Student: The target is a Ditrysia odorant binding protein: MSKFFQFLLCCCVIGVSYGKTEAEVKAYFMKLGIQCSRDWNITPDEMVMMQKHKLPDSENARCLMACVYRKAEWMDDKGMFDVAAAEAMVVKTHEEDTTMIENSKKLFEVCKAVNDETVKDGEKGCDRAAHLFKCLTENASKMGFKI
The starting nanobody, numbered sequentially, is: QVQLQESGGGLVQAGGSLRLSCAASGNIISIVIMGWYRQAPGKERELVASIFIDDNTNYADSVKGRFTISRDNAKNTVYLQMNSLKPEDTAVYYCAAVEFDFGVFVGFFGPPKRYWGQGTQVTVSS

Co-folded model of the target and the binder:
């Protein structure tokens, strides 16, 4: 490749197309949570409990997580965990971090089991979202995540 | 760090009104919920009202219809308008603020941060 093309490629291509920083991922999910809280209002105590990786035993908390997972496209319209979509987001977001991608795929494969569980609210998805939240937070440290 | 400054407490007769204010200062960009708790003598601190950054509110059943929480984003201040006060509303009222986002399932969170004011006394005489 000529020096002329290498100069243009350096300036234009590599910095635009790939990956999001950890701060951007956190901001993305914060935005989704704020949007979902309009319908599924939670208390300050419930928010603190979720930050400690425990989902409050309330419909608002369960359905807040379902709303967040649906907006992230990790949960489909039938209330099922969409493993392929979740993996695709991680690959796109963390493209240069193969360890993060591998650990995320292992975590999602373990938590695919929530799709086999019978839930009382069916396609509403709030109960399955609670199971998914529990699975992700209980298994994350085993997969190398700092939680 | 986040500092919360409460004001507006005092002594009022039953049936009266008070307006509490809580001004937030410091590194407040991550605050998503603010609210009021109260603690009566011999009782545990309980949530009275809370407000999300986009104005969604919660109220304890005991205060619904009498208390209103509101927010002035330009002043970084929340208010608790307390009407039709009862002796049972006598307590120290604390402002609280909670930082966070909801991305817990991706493992990118520090410890939870909730901040408290020093409290303001509300006394309702019969």
């Amino acid at each position: 490749m000529s020096k002329f093309f290498q100069f243009l490629l350096c300036c234009c291509v590599i910095g635009v197309s790939y990956g999001k920083t950890e701060a951007e991922v956190k901001a993305y999910f914060m935005k989704l949570g704020i949007q979902c809280s309009r319908d599924w209002n939670i208390t300050p105590d419930e928010m603190v409990m979720m930050q400690k990786h425990k989902l409050p035993d309330s419909e608002n908390a369960r359905c807040l997580m379902a709303c967040v997972y649906r907006k992230a496209e990790w949960m489909d319209d039938k209330g099922m965990f969409d493993v392929a979509a979740a993996e695709a987001m991680v690959v796109k977001t963390h493209e240069e971090d193969t360890t993060m991608i591998e650990n995320s795929k292992k975590l999602f494969e373990v938590c695919k089991a929530v799709n086999d569980e019978t839930v009382k609210d069916g396609e509403k998805g709030c109960d399955r979202a609670a199971h998914l939240f529990k699975c992700l937070t209980e298994n994350a440290s085993k997969m190398g995540f700092k939680i | 760090q986040v500092q919360l400054q409460e004001s507006g407490g005092g002594l009022v007769q039953a049936g009266g009104s008070l307006r509490l204010s809580c001004a937030a200062s410091g590194n407040i960009i991550s605050i998503v919920i603010m609210g009021w708790y109260r603690q009566a003598p011999g009782k545990e601190r309980e949530l009275v009202a809370s407000i999300f950054i986009d104005d969604n509110t919660n109220y304890a059943d005991s205060v619904k219809g009498r208390f209103t929480i509101s927010r002035d984003n330009a002043k970084n201040t929340v208010y608790l308008q307390m009407n039709s006060l009862k002796p049972e509303d006598t307590a120290v009222y604390y402002c609280a603020a909670v930082e966070f986002d909801f991305g817990v399932f991706v493992g990118f969170f520090g410890p939870p941060k909730r901040y408290w004011g020093q409290g303001t006394q509300v006394t309702v005489s019969s």

Tutor: All structures and effects here come from computed predictions, not measurements.

Student: What does p.Ser50Asn + p.Phe102Asp do to the nanobody?

Tutor: It is predicted to be strongly deleterious, with no reliable pose. Ser50 in CDR2 touched target Pro44, and Phe102 in CDR3 lay against target Gly33, Met47, Met50 and Leu64. A charge probably suits that greasy patch poorly.

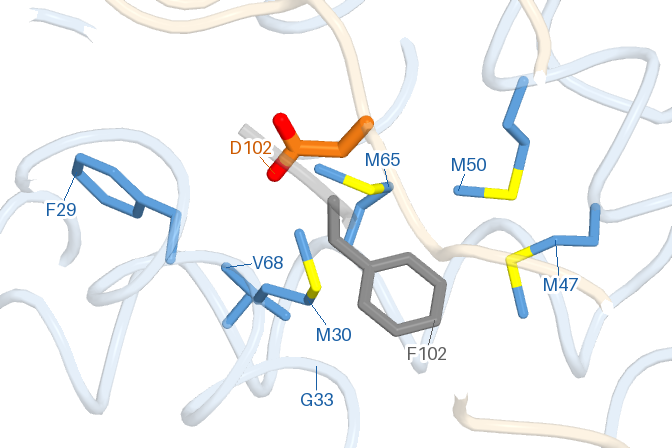
p.Phe102Asp near target Met47 and Met50, with the old side chain gray, the new orange and target residues blue. The close-ups each come from a single predicted structure, whose polar contacts are dashed; a bond that most other predictions lack is treated as absent in the text.

Student: And p.Val106Met + p.Arg114His?

Tutor: That is predicted to be very damaging. Met106 keeps target Trp74 and adds Val25 and Phe29, but His114, also in CDR3, loses arginine's salt bridge to target Asp45. That loss may outweigh the extra packing.

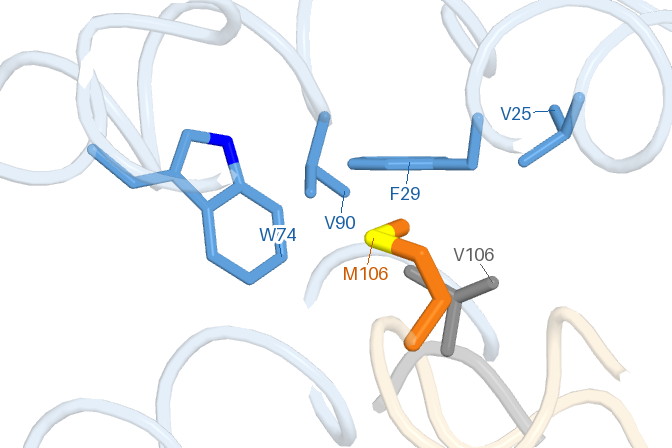
p.Val106Met with target Val25, Phe29 and Trp74.

Student: What about p.Thr57Gln + p.Asp101Glu + p.Phe108Tyr + p.Arg114Leu?

Tutor: This mutant is predicted to be deleterious. Gln57 keeps the backbone hydrogen bond to target Asn41, and Glu101 gains a salt bridge to target Lys26. However, Leu114 cannot pair with target Asp45, and Tyr108 retains only Glu22 from a broad target patch including Val25 and Met100.

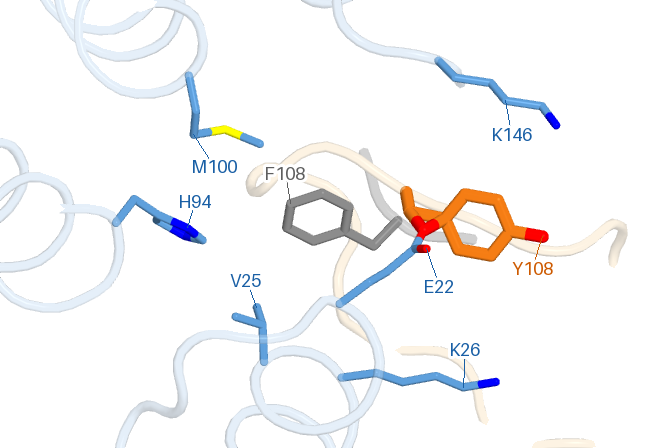
p.Phe108Tyr with target Glu22, Val25 and Met100.

Student: How does p.Phe52Asn + p.Phe108Leu fare?

Tutor: It is predicted to be neutral, so the starting design stays. Phe52 in CDR2 rested on target Ser37, Ile42 and Met47, whereas Asn52 only grazes the surface. Leu108 moves to target Phe29 as the pose shifts. Neither ring seems essential.

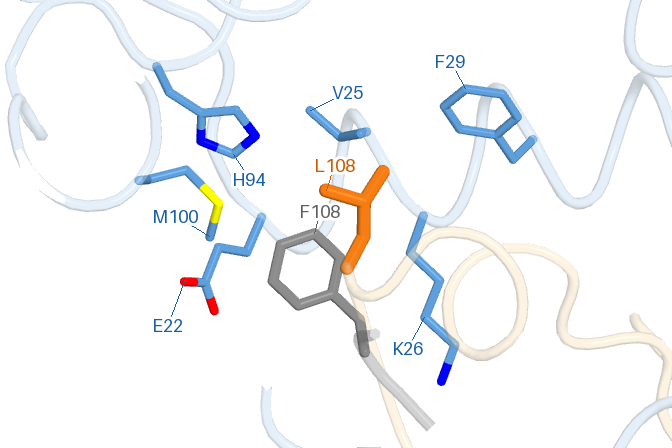
p.Phe108Leu with target Val25, Phe29 and Met100.

Student: And p.Phe102Pro + p.Arg114Gly?

Tutor: The pair is predicted to be severely damaging, leaving no dependable pose. It removes both the ring against the target's methionines and the charge beside target Asp45, and may also disturb the shape of CDR3.

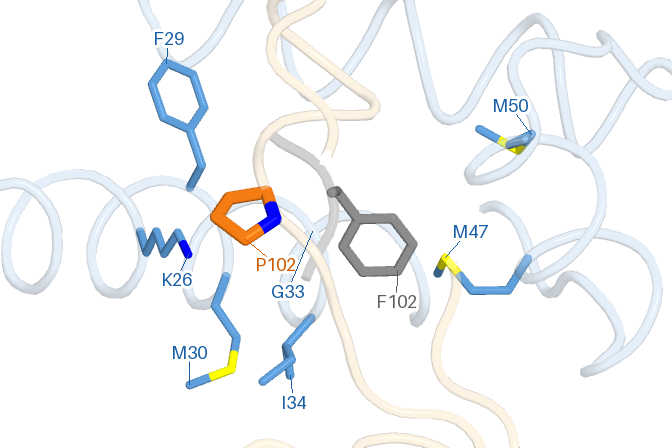
p.Phe102Pro with target Met30, Met47 and Met50.

Student: What of p.Asp54Gln + p.Asn58His + p.Val104Ile + p.Pro112Val?

Tutor: These are predicted to be beneficial and give the best design so far. Gln54 replaces a salt bridge to target Arg38 with a hydrogen bond and packing. His58 trades hydrogen bonds to target Asn41 and Ile42 for contact with Thr43. Ile104 leaves target His53 and Phe133, while Val112 adds target Val48 to its contacts. With such mixed changes, no single mutation earns the credit.

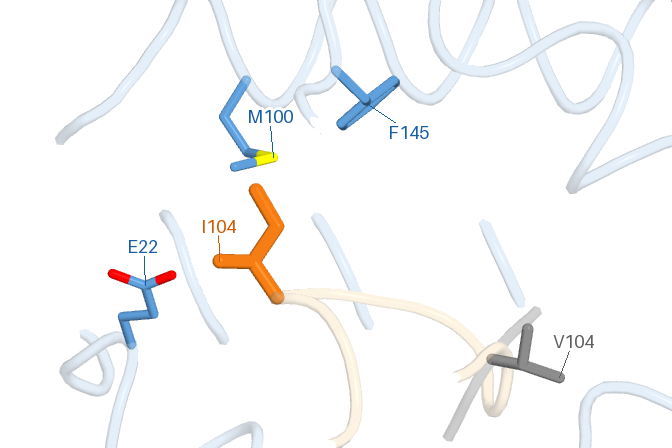
p.Val104Ile near target Glu22, Met100 and Phe145, with the old binder overlaid on the new pose.

Student: Building on that, p.Ile33Leu + p.Phe102Leu?

Tutor: They are predicted to be tolerated, without gain, and are not kept. Leu33 in CDR1 holds target Pro44 but loses Met47. Phe102 had by now moved to target Phe29 and Met30, and Leu102 touches Met47 instead. Another hydrophobic side chain can apparently serve there.

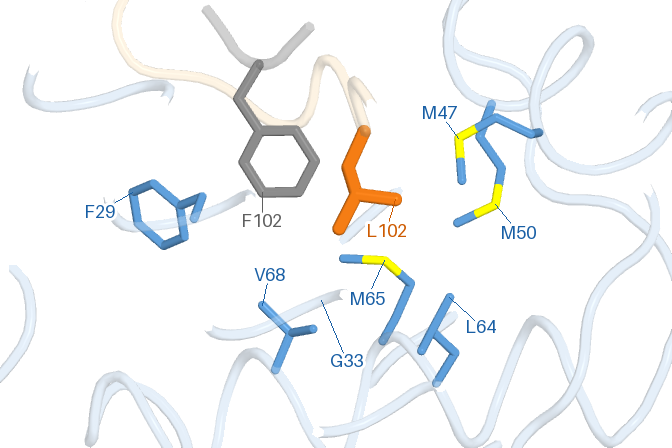
p.Phe102Leu near target Phe29 and Met47, with the old binder overlaid on the new pose.

Student: What about p.Ile33Glu + p.Phe100Leu + p.Phe105Leu + p.Val112Thr?

Tutor: That set is predicted to be highly deleterious, and no pose is trustworthy. Ile33 and Phe100 both touched target Met47, Val112 touched target Val48, and Phe105 only brushed the target. A charge at 33, against nonpolar Pro44 and Met47 of the target, is one plausible cause.

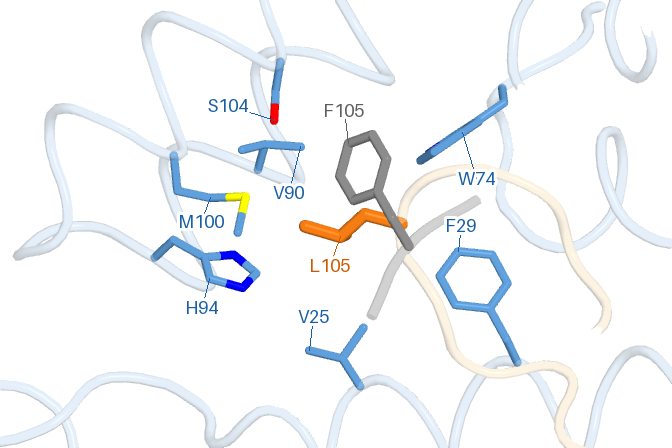
p.Phe105Leu with target Phe29 and Trp74.

Student: And p.Ser50Trp + p.Phe102His?

Tutor: It is predicted to be very damaging. Trp50 adds hydrogen bonds to target Asn41 and Ile42, but nanobody Thr57 loses its own bond to Asn41. The more polar His102 leaves target Phe29 and Met30 for Lys26. Perhaps the new bonds cannot repay that lost hydrophobic packing.

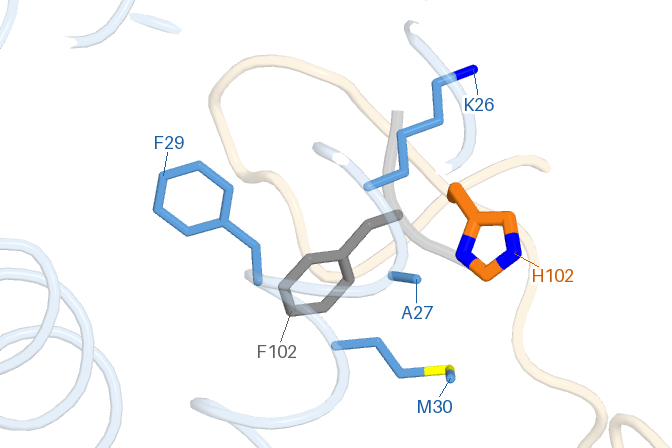
p.Phe102His with target Lys26, Phe29 and Met30.

Student: How about p.Ser50Asp + p.Ile53Leu + p.Val98Ile + p.Phe109Ser?

Tutor: The combination is predicted to be strongly deleterious. Asp50 scarcely reaches target Pro44, Leu53 loses target Ile34, and Ile98 loses target Pro44, Met47 and Val48. Position 109 is marginal before and after. Framework Tyr37 also loses its hydrogen bond to target Asp45, so this whole patch appears to loosen.

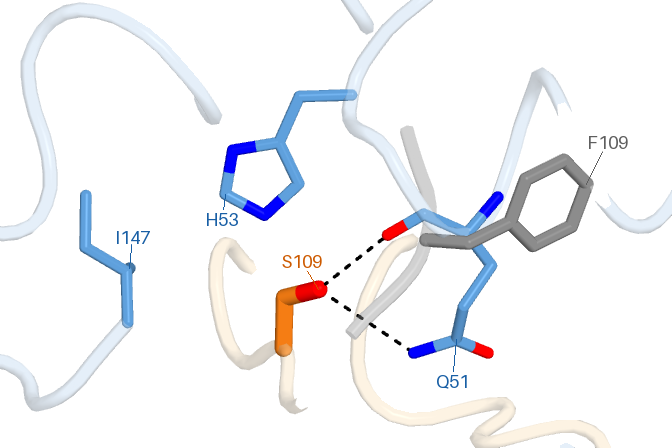
p.Phe109Ser near target Gln51, His53 and Ile147, with the old binder overlaid on the new pose.

Student: And p.Gly103Glu + p.Ile104Val?

Tutor: That is predicted to be damaging. Glu103 settles against target Lys26 and Val104 regains target Phe133, while nanobody Val106 loses target Trp74. These contacts do not clearly explain the decline.

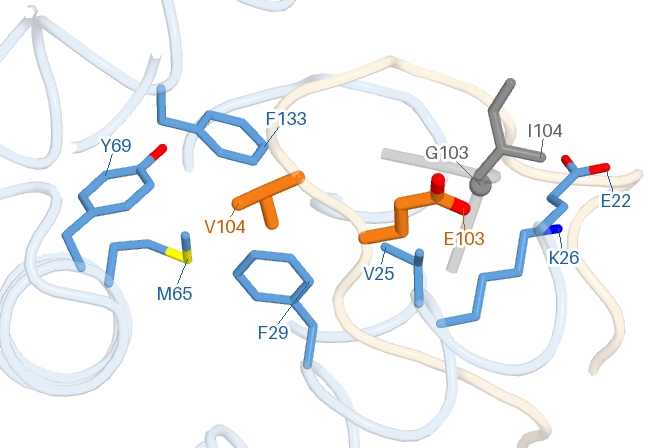
p.Gly103Glu + p.Ile104Val near target Lys26 and Phe133, with the old binder overlaid on the new pose.

Student: What does p.Phe52Asn + p.Phe108Ser do?

Tutor: It is predicted to be advantageous and becomes the best design so far. The pose shifts, and Asn52 swaps the ring's packing for hydrogen bonds to target Asn41 and the backbone of Ser37. Nanobody Gln54 and Asn56 also gain bonds to the target backbone. Position 108 has no lasting contact before or after. Asn52 appeared earlier in a neutral mutant, so its value probably depends on context.

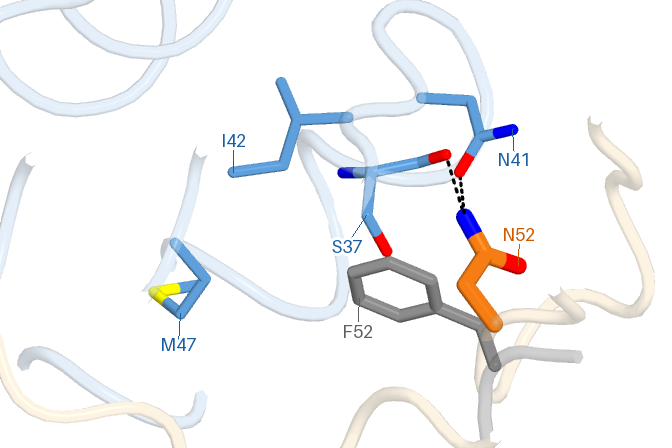
p.Phe52Asn with target Ser37, Asn41 and Ile42.

Student: From there, p.Val98Leu + p.Lys113Gly?

Tutor: This is predicted to be severely deleterious. Leu98 still touches target Pro44 and Met47. Gly113 removes a like charge near target Lys26, but loses the backbone hydrogen bond to target Gln51, possibly through added flexibility. Nanobody Asn52 and Gln54 also lose bonds to the target backbone.

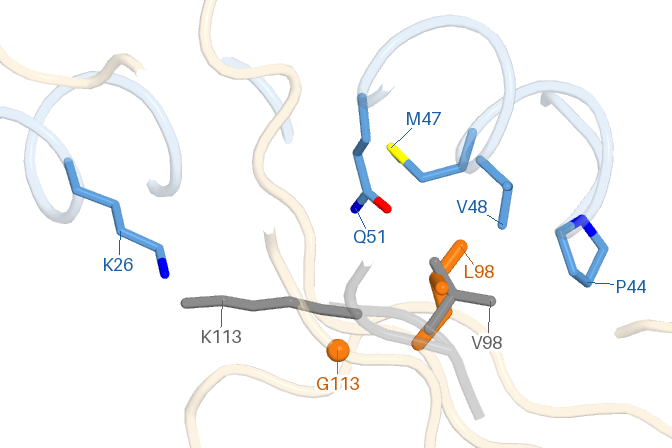
p.Val98Leu + p.Lys113Gly with target Pro44, Met47 and Gln51.

Student: What about p.Phe100Glu + p.Gly103Thr?

Tutor: Together they are predicted to be beneficial, and both are carried forward. Glu100 gives up target Met30 and Gly33, keeps Met47 and hydrogen-bonds to Gln51. Thr103 packs against target Lys26 and Phe29, where glycine had no stable contact. In the shifted pose, nanobody Asp101 bonds backbone to backbone with target Met30, suggesting a better seated loop.

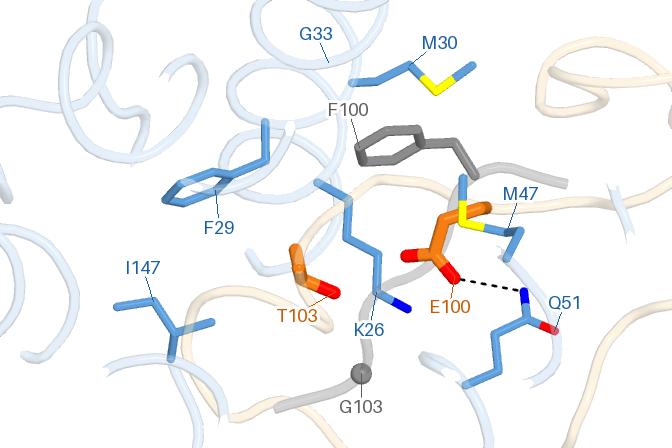
p.Phe100Glu + p.Gly103Thr with target Lys26, Phe29, Met47 and Gln51.

Student: And p.Asp101Glu + p.Gly110Pro?

Tutor: That mutant is predicted to be highly damaging. Glu101 loses aspartate's contact with target Lys26 and the backbone bond to Met30, and nanobody Phe102 leaves target Phe29 and Met30. Position 110 hardly touches the target either way, but proline may force the loop into another shape.

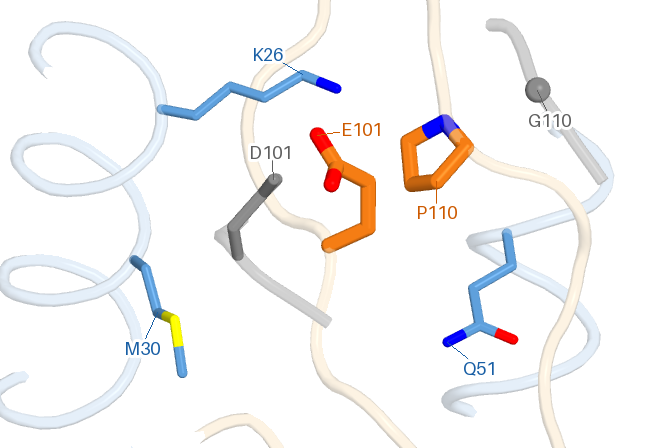
p.Asp101Glu + p.Gly110Pro with target Lys26, Met30 and Gln51.

Student: Which design is best overall?

Tutor: The one carrying p.Phe52Asn + p.Asp54Gln + p.Asn58His + p.Phe100Glu + p.Gly103Thr + p.Val104Ile + p.Phe108Ser + p.Pro112Val. It is predicted to be far better than the start, with a confidently modelled interface: QVQLQESGGGLVQAGGSLRLSCAASGNIISIVIMGWYRQAPGKERELVASINIQDNTHYADSVKGRFTISRDNAKNTVYLQMNSLKPEDTAVYYCAAVEEDFTIFVGSFGPVKRYWGQGTQVTVSS

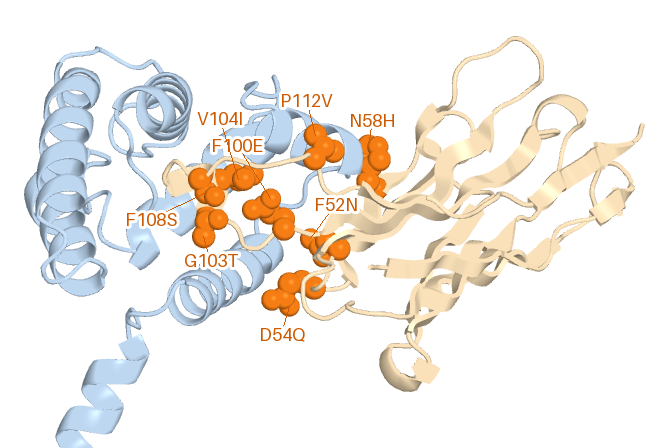
The final complex, with the target pale blue, the binder pale orange and changed side chains as orange spheres.

Student: So what does this target want?

Tutor: The predictions favor hydrophobic CDR3 side chains on its nonpolar surface: Phe102 on target Phe29, Met30 and Met47, Phe105 among target Met50, Leu64, Met65, Val68, Tyr69 and Phe133, and Val106 on target Trp74. Ile33, Val98 and a small Ser50 cover target Pro44.

Around these, they favor polar partners: Asn52, Gln54 and Asn56 bonding to the target backbone at Ile34, Ser37 and Arg38, Glu100 and the Lys113 backbone meeting target Gln51, and Tyr37 and Arg114 holding target Asp45.

They disfavor polar residues or proline at 102, replacing Ser50 or Arg114, and new glycine or proline in CDR3. Each of those came with other mutations, so the individual blame remains an inference.